# Reading a minibinder's interface with a DUF3127 protein

The target is a bacterial DUF3127 domain-containing protein.

Target sequence: MDISGKIIQFLQVQSGQGKNGTWKKQEFILETGDNYPKKVCIAVWGDKIDMGSFKTGDLVDVSFDVESREYNGRWYTDVKAWKMAPKGGGGNSSAPVPGNNSNFNTMPGTFEASSGGDDDLPF

Starting binder: PSELARRFYEMARKYPDFADMFEFYARQYVNAVREAERKGPEAVREAEDYYARQYVQAKSYAEEEAEELRRSQ

Predicted complex (target, then binder):
């Protein structure tokens, strides 16, 4: 599946060291739609996409998978990117602008969930 | 530990290549629920729901990576 939009936020990277190397997940928020913009939270696992080559404000084409799984009578939807490119297939510079988004405070200090991940639940 | 923490540790055993990821989420979950209990039942519900999402997401990731390794031979 494909979606296009503007990157408006990078969430904090979650990572760790294991027996088989480093695991990593980073989520970002894509704004899409013209008349009534919608926001989509998209996960990127590992190094399949060079997230460091993108910045907030970039227009991108994202290829993704959508899957939902049930847990305790509720369905949770996961949007996972496997490819991302500048909108139009490479019109942007390859050099990232030095950005302030590497220190994006998406930690749940204001959400009180005490994790390094995204917390969007009404609690 | 609560039920969700047990499920994270179960996945750590089932997918040893991802054990530290599942253990990381288990620890974060336990800490988040303890903090939420100090704030009330609404905060606890939010923490439980957030980590349920992390659990299903991490489980799906581990399953797909294991399947991809089998296909790549």
């Amino acid at each position: 599946m494909d979606i296009s939009g503007k990157i408006i936020q990078f969430l904090q990277v979650q990572s760790g060291q294991g027996k088989n190397g480093t695991w990593k997940k980073q989520e970002f928020i894509l704004e899409t739609g013209d008349n009534y913009p919608k926001k989509v939270c998209i996960a990127v696992w590992g190094d399949k996409i060079d997230m460091g080559s993108f910045k907030t404000g970039d227009l991108v084409d994202v290829s993704f998978d959508v899957e939902s799984r049930e847990y305790n009578g509720r369905w949770y939807t996961d949007v996972k990117a496997w490819k991302m490119a500048p909108k139009g297939g490479g019109g942007n510079s390859s050099a990232p602008v030095p950005g302030n988004n590497s220190n994006f405070n998406t930690m749940p200090g204001t959400f009180e969930a005490s994790s390094g991940g995204d917390d969007d639940l009404p609690f | 530990p609560s039920e969700l923490a047990r499920r994270f540790y179960e996945m750590a055993r089932k997918y040893p290549d991802f054990a530290d990821m599942f253990e990381f989420y288990a620890r974060q979950y336990v800490n988040a629920v303890r903090e939420a209990e100090r704030k009330g039942p609404e905060a606890v519900r939010e923490a439980e729901d957030y980590y349920a999402r992390q659990y299903v997401q991490a489980k799906s990731y581990a399953e797909e990576e294991a399947e991809e390794l089998r296909r790549s031979q």

All structures and binding effects here come from computation, not measurement.

## Around target Trp23, Trp45 and Tyr76

Trial 1 makes Glu42→Arg and Ala58→Pro in helix 3 of the starting binder, our first reference. Glu42 has no steady target contact, and Ala58 only grazes target Trp45. The prediction suggests that the pair is very unfavorable to binding. No reliable bound arrangement emerges. Proline lacks the backbone NH that a helix needs, so it may distort helix 3.

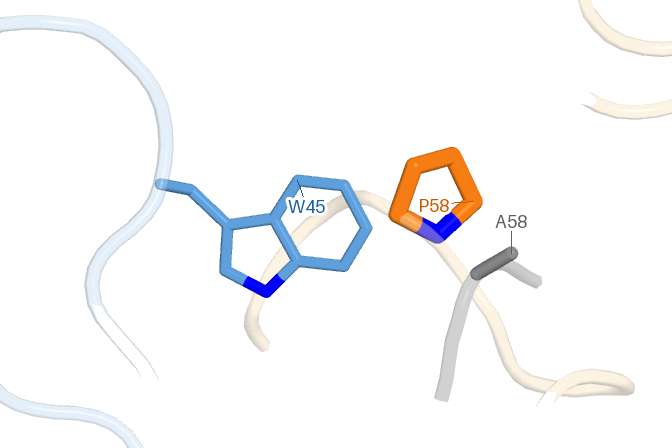
Ala58→Pro near target Trp45, laid onto the reference pose, with the old side chain gray, the new one orange and the target blue. These views use one predicted model apiece and draw its polar contacts as dashes; some don't hold up in repeat predictions, and the text doesn't count them.

Trial 2 makes Met21→Leu and Lys59→Arg. Met21, in helix 2, rests against target Trp23 and Trp45, while Lys59, in helix 3, sits near the similarly charged target Arg69. Taken together, the changes appear neutral for predicted binding. The binder shifts, but Leu21 reaches both tryptophans and Arg59 still faces a positive charge, so the chemistry is probably little altered.

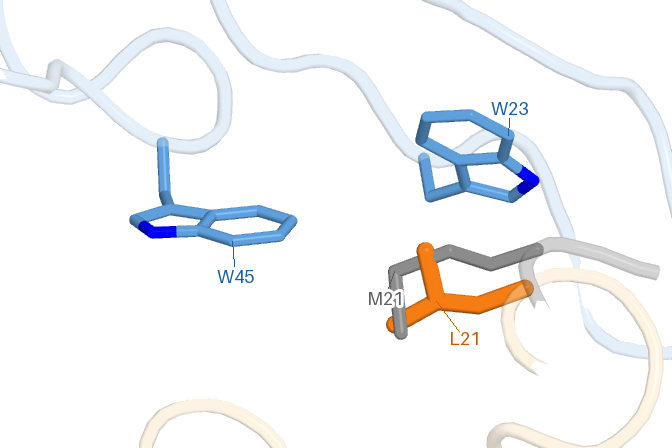
Met21→Leu beside target Trp23 and Trp45.

Trial 3 combines Tyr25→Asp in helix 2 with Tyr50→Met and Ala52→Phe in helix 3. Tyr25 hydrogen-bonds to target Gln14 and Lys25, Tyr50 brushes target Gln14 and Leu121, and Ala52 lies against target Tyr71 and Tyr76. The variant is predicted to associate far less readily than the reference. It has no dependable bound structure, so lost hydrogen bonds and crowding by Phe52 are only possible explanations.

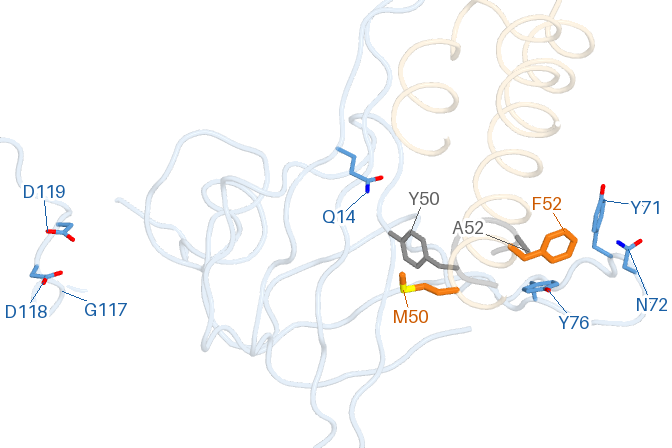
Ala52→Phe and Tyr50→Met with target Gln14, Tyr71 and Tyr76.

Trial 4 makes Met21→Ala, Ala32→Thr and Asp49→Glu. Met21 touches both target tryptophans, Ala32 in helix 2 has no steady partner, and Asp49 in helix 3 forms a salt bridge with target Arg74 and a hydrogen bond to target Tyr76. In the model, this set seems unfavorable to binding. Ala21 no longer reaches target Trp45, though binder Ala58 now does, and Glu49 keeps the salt bridge without the hydrogen bond. Either loss could matter.

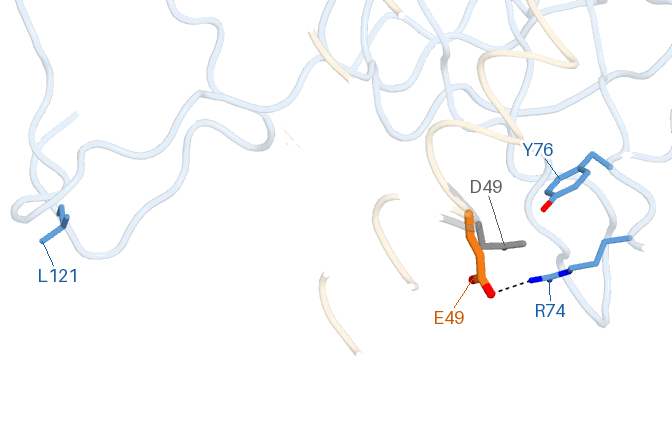
Asp49→Glu with target Arg74, Tyr76 and Leu121.

## Helix 3 and the target's charged residues

Trial 5 makes Lys39→Tyr in helix 2, plus Tyr51→Gln and Glu63→Asp in helix 3. Only Glu63 has a steady contact, a salt bridge with target Arg69. As a group, the changes appear neutral for computed binding. The pose shifts and binder Gln28 gains a hydrogen bond to target Gln14. Asp63 keeps the bridge, suggesting that either acid serves, while the other two new residues stay uninvolved.

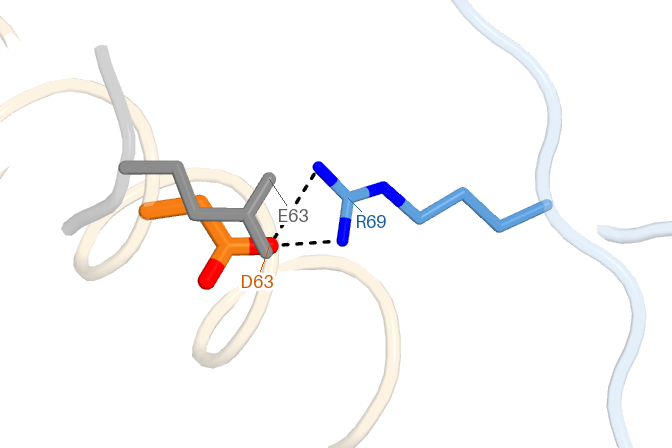
Glu63→Asp beside target Arg69.

Trial 6 makes Arg53→Val and Gln57→Thr in helix 3. Arg53 pairs with target Glu27 and leans on target Tyr76, while Gln57 hydrogen-bonds to target Lys25, Glu27 and Asp78. This variant is expected to bind less readily than the reference. Val53 still touches target Tyr76, and Thr57 meets target Trp45 and Asp78, but their polar links are gone and the binder moves. The target's charges are probably left short of partners.

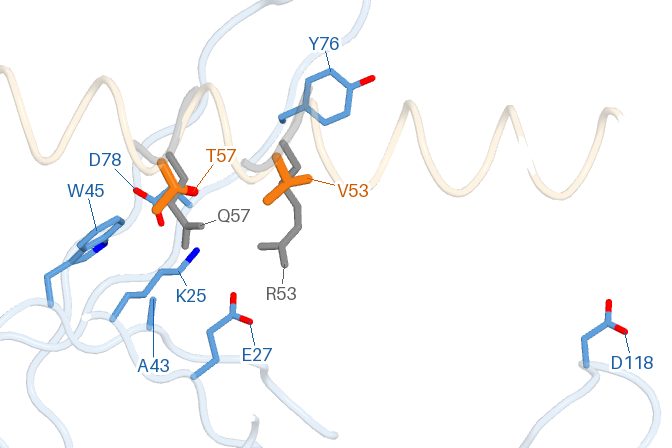
Gln57→Thr and Arg53→Val with target Lys25, Glu27, Trp45, Tyr76 and Asp78.

Trial 7 makes Asp17→Tyr, Gln28→Asn and Arg53→His. Asp17, in a loop, skims target Asn20, Gln28 in helix 2 has no steady contact, and Arg53 meets target Glu27 and Tyr76. The prediction indicates that the set favors binding, and it becomes the reference.

Tyr17 lies against target Asn20 and hydrogen-bonds to its backbone. His53 trades the salt bridge for a hydrogen bond to target Asp78. In the shifted pose, binder Asn28, Phe24 and Tyr50 reach target Met107, and binder Ala32 reaches target Pro108. Any of the three changes could contribute.

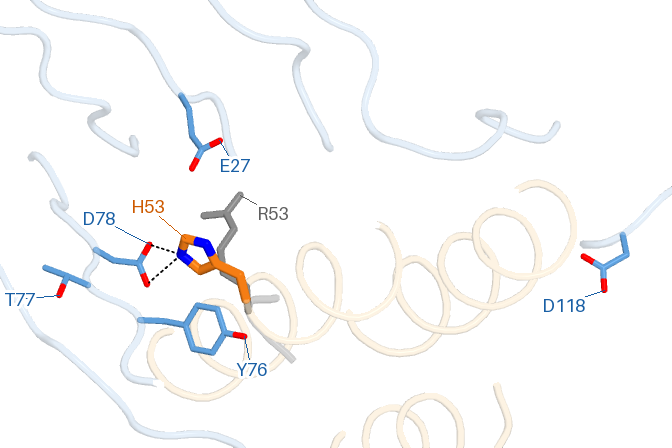
Arg53→His with target Glu27, Tyr76, Thr77 and Asp78.

## Helix 2 and the surface near target Gly18

Trial 8 makes Arg7→Met and Asp20→Met. Arg7, in helix 1, touches and hydrogen-bonds to target Tyr71. Asp20, in helix 2, lies against target Gln17, Gly18 and Trp23, hydrogen-bonding to the last. Together, the changes appear to weaken predicted binding. Both hydrogen bonds disappear, and the binder shifts, losing contacts with target Met107 and Pro108. One or both sites may prefer a polar side chain.

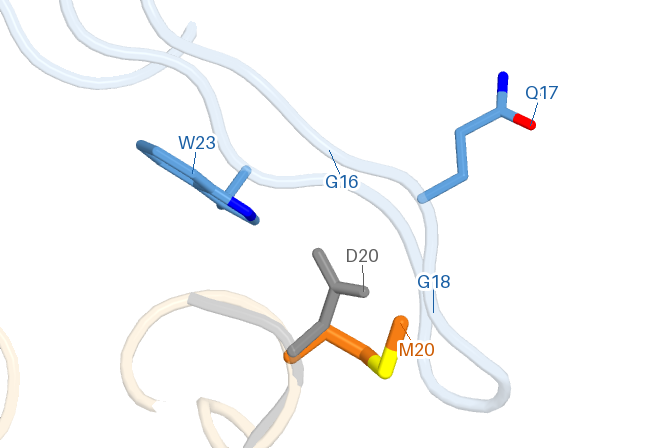
Asp20→Met with target Gly16, Gln17, Gly18 and Trp23.

Trial 9 alters the same two residues through Arg7→His and Asp20→Asn. The variant is predicted to associate about as readily as the reference, which stays in place. His7 touches target Tyr71 without a hydrogen bond, while binder Asn20 keeps the bond to target Trp23. Position 20 therefore seems not to need a negative charge.

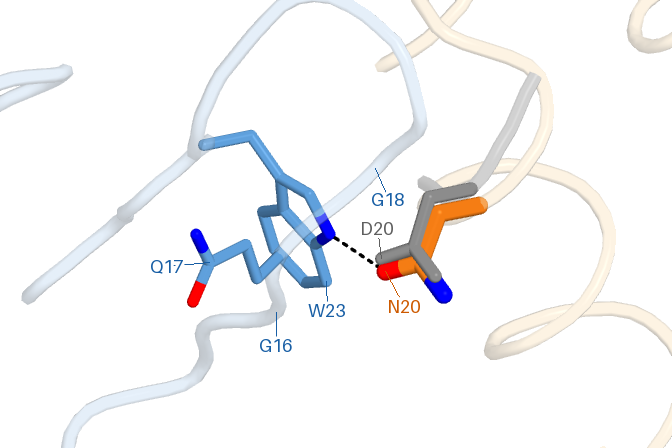
Asp20→Asn with target Gly16, Gln17, Gly18 and Trp23.

Trial 10 makes Met21→Glu and Arg27→Glu in helix 2. Met21 sits against target Trp23 and Trp45, whereas Arg27 has no lasting contact. In the model, the pair seems highly unfavorable to binding. No trustworthy pose results. A plausible cause is the cost of stripping water from a carboxylate to place it against two aromatic rings, although Glu27 may also affect the binder.

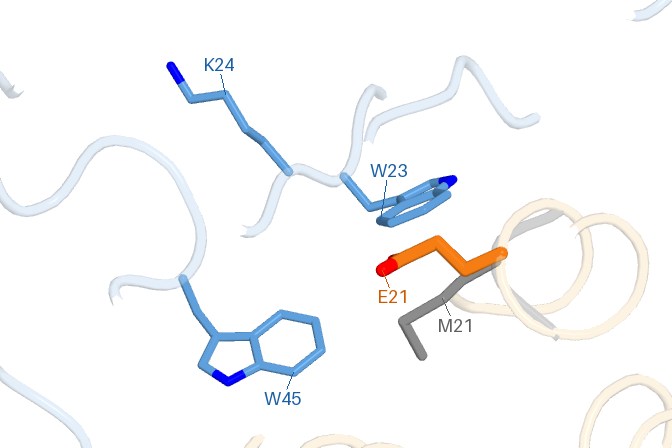
Met21→Glu, laid onto the reference pose, with target Trp23, Lys24 and Trp45.

Trial 11 makes Arg34→Lys in helix 2 and Ala58→Ile. The old residues only brush target Asp120 and Trp45, respectively. Taken jointly, the changes appear to disfavor predicted binding strongly. Lys34 has no steady partner, Ile58 presses against target Trp45, and binder Ala32 leaves target Pro108. These contacts do not explain so large a drop, though position 58 may have little room for a branched side chain.

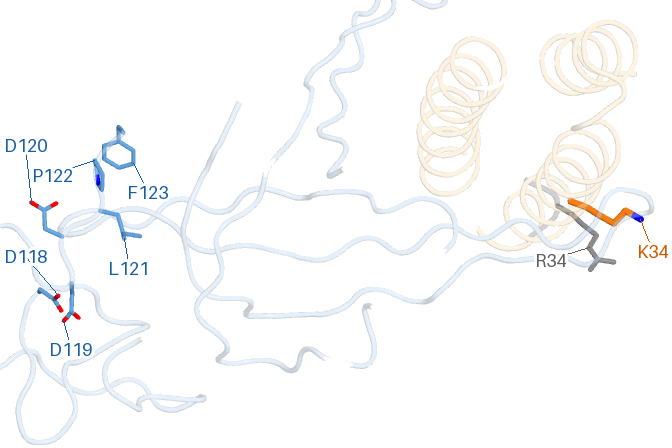
Arg34→Lys with target residues Asp118 through Phe123.

Trial 12 makes Asp20→Leu, Arg34→Phe and Tyr51→Gln. Asp20 hydrogen-bonds to target Trp23, and Arg34 grazes target Asp120. In this reference, Tyr51 touches target Met107 and bonds to the backbone of target Pro108. The variant is computed to bind less readily. The pose shifts, Leu20 loses target Trp23, and neither Phe34 nor Gln51 holds a contact. As in trial 8, a nonpolar residue at position 20 may be partly responsible.

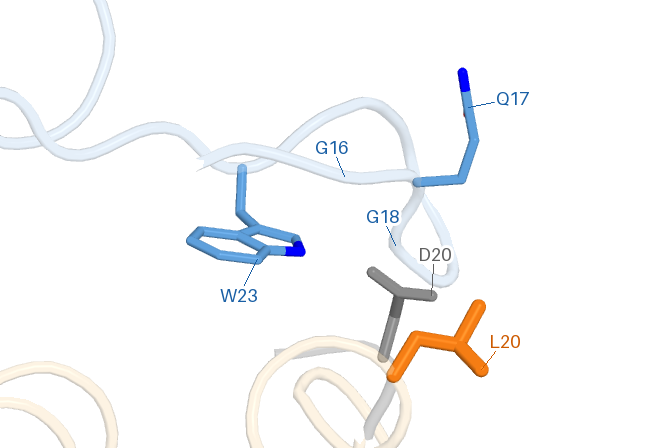
Asp20→Leu with target Gly16, Gln17, Gly18 and Trp23.

## Along target Arg69 to Asp78

Trial 13 makes Ala52→Glu and His53→Arg. Ala52 rests on target Tyr71 and Tyr76, and His53 meets target Tyr76 and Asp78. The pair seems inconsequential for predicted binding. Glu52 keeps both tyrosine contacts and hydrogen-bonds to target Tyr76, a bond that binder Asp49 loses. Arg53 again pairs with target Glu27. These exchanges may roughly cancel, and position 52 evidently has room for more than alanine.

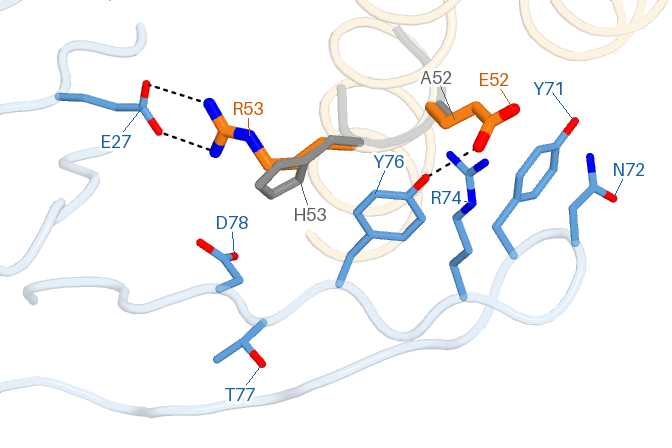
Ala52→Glu and His53→Arg with target Glu27, Tyr71, Tyr76 and Asp78.

Trial 14 makes Asp20→Asn and Gln57→Ser. Asp20 contacts target Gln17, Gly18 and Trp23, while Gln57 hydrogen-bonds to target Lys25 and Asp78 and touches target Trp45. Together, the changes appear to favor modelled binding, and both enter the reference.

Binder Asn20 now touches only target Gly18, and Ser57 keeps just the bond to target Asp78. The binder resettles, bringing its Tyr25 against target Trp23 and its Asp49 against target Tyr76. The small serine may permit a better overall fit, but it is never tested alone.

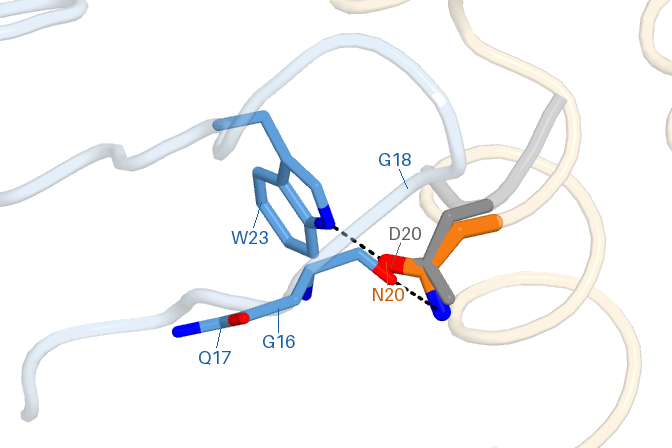
Asp20→Asn beside target Gly16, Gln17, Gly18 and Trp23.

Trial 15 makes Arg7→His, Glu23→Arg and Lys59→Gln. Arg7 hydrogen-bonds to target Tyr71, Glu23 in helix 2 has no steady partner, and Lys59 lies near target Arg69. The variant is expected to associate about as readily as the reference and is not kept. His7 touches the tyrosine without bonding, Arg23 stays uninvolved, and Gln59 scarcely reaches the arginine. Relief of charge repulsion may offset the lost bond.

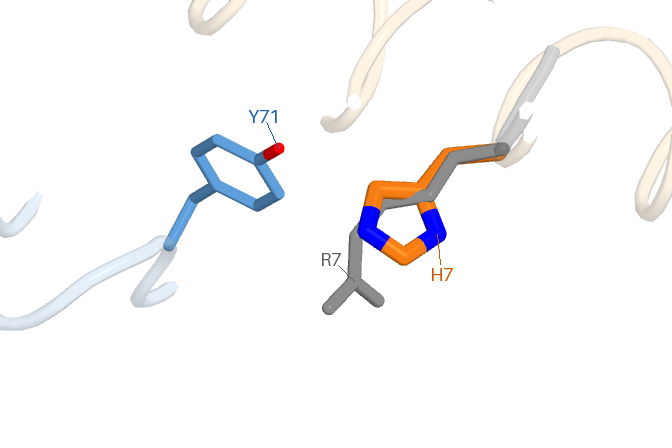
Arg7→His beside target Tyr71.

Trial 16 makes His53→Met and Glu63→Asp. His53 rests on target Tyr76 and hydrogen-bonds to target Asp78 and the backbone of target Thr77, while Glu63 pairs with target Arg69. The calculation suggests that the pair is unfavorable to binding. In a shifted pose, Met53 touches the same three residues without hydrogen bonds, and Asp63 retains its salt bridge. Since trial 5 tolerates Asp63, the loss of histidine's polar contacts is the likelier cause.

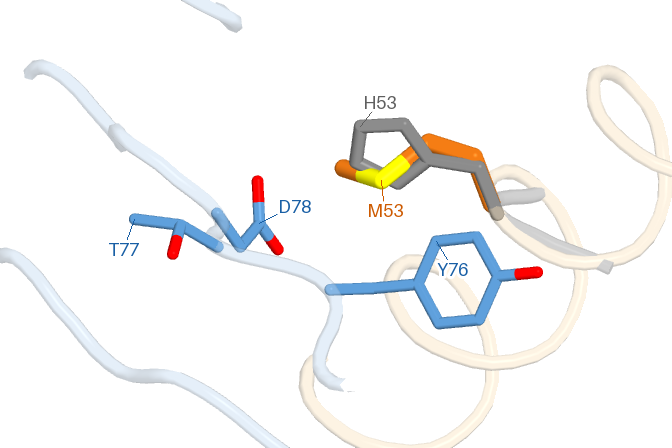
His53→Met with target Tyr76, Thr77 and Asp78, the old binder laid onto the new pose.

Trial 17 makes Arg7→His, Glu48→Tyr and Lys59→Gln. Arg7 bonds to target Tyr71, Glu48 in helix 3 has no steady contact, and Lys59 faces target Arg69. As a set, the changes appear to strengthen predicted binding, giving a new reference.

The pose shifts and each new residue makes a hydrogen bond: His7 to target Tyr71, Tyr48 to target Asn72, and Gln59 to target Arg69. Comparison with trial 15 points toward Tyr48, although that variant also differs at position 23.

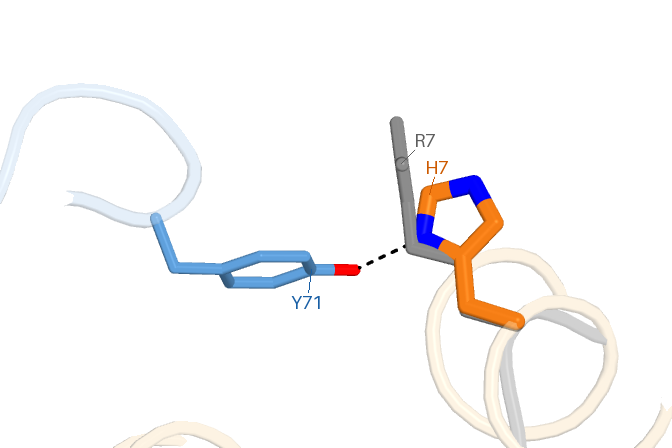
Arg7→His beside target Tyr71, the old binder laid onto the new pose.

Trial 18 makes His7→Trp and Tyr17→His. His7 touches and hydrogen-bonds to target Tyr71, and Tyr17 covers target Asn20 and Gly21. The variant is predicted to associate less readily than the reference. Trp7 keeps the contact but not the bond, while His17 exchanges packing for a bond to the backbone of target Asn20. Farther away, binder His53 loses its bond to target Asp78. Several small losses may add up.

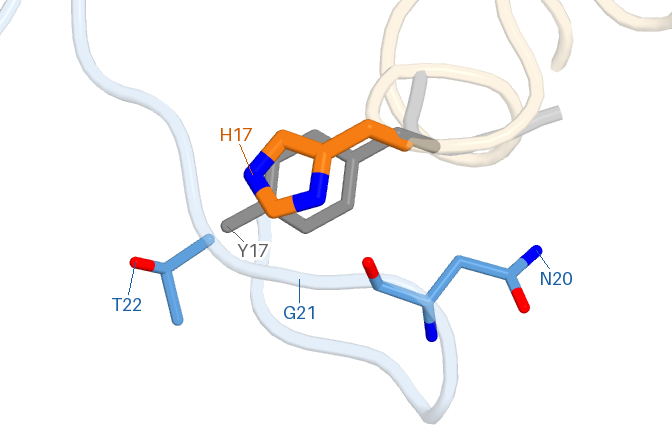
Tyr17→His with target Asn20, Gly21 and Thr22.

## The whole interface

The best design is that of trial 17, predicted to bind far better than the start. It carries Arg7→His, Asp17→Tyr, Asp20→Asn, Gln28→Asn, Glu48→Tyr, Arg53→His, Gln57→Ser and Lys59→Gln.

Final binder: PSELARHFYEMARKYPYFANMFEFYARNYVNAVREAERKGPEAVREAYDYYAHQYVSAQSYAEEEAEELRRSQ

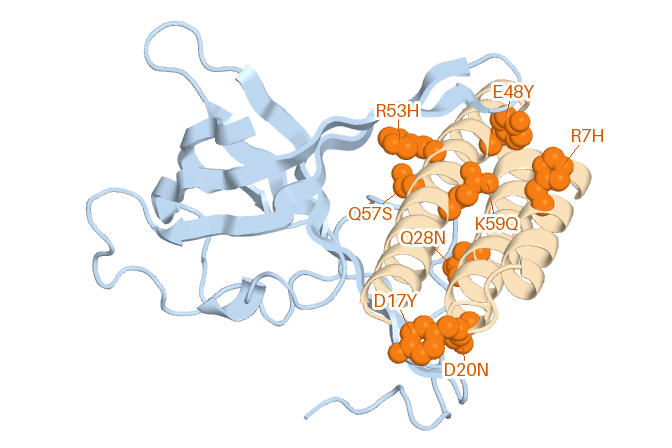
The final complex, with the target pale blue, the binder pale orange and side chains that differ from the start as orange spheres.

The predictions favor a binder that covers two aromatic patches. Target Trp23 and Trp45 suit methionine or leucine at binder position 21, supported by the binder's Phe18, Phe24, Tyr25 and Tyr61. Target Tyr71 and Tyr76 are covered by binder Leu4, His7, Ala52, Tyr55 and Val56.

Around these patches, they favor polar partners: aspartate or asparagine at binder position 20, histidine or arginine at 53, serine at 57 near target Asp78, and acids at 49 and 63 facing target Arg74 and Arg69. Tyrosines at 17 and 48 reach target loops, and glutamine at 59 replaces a like-charge encounter with a hydrogen bond.

They argue against nonpolar residues at binder positions 20 and 53, alanine or glutamate at 21, and proline or isoleucine at 58. Because every trial combines changes, each of these preferences remains an inference.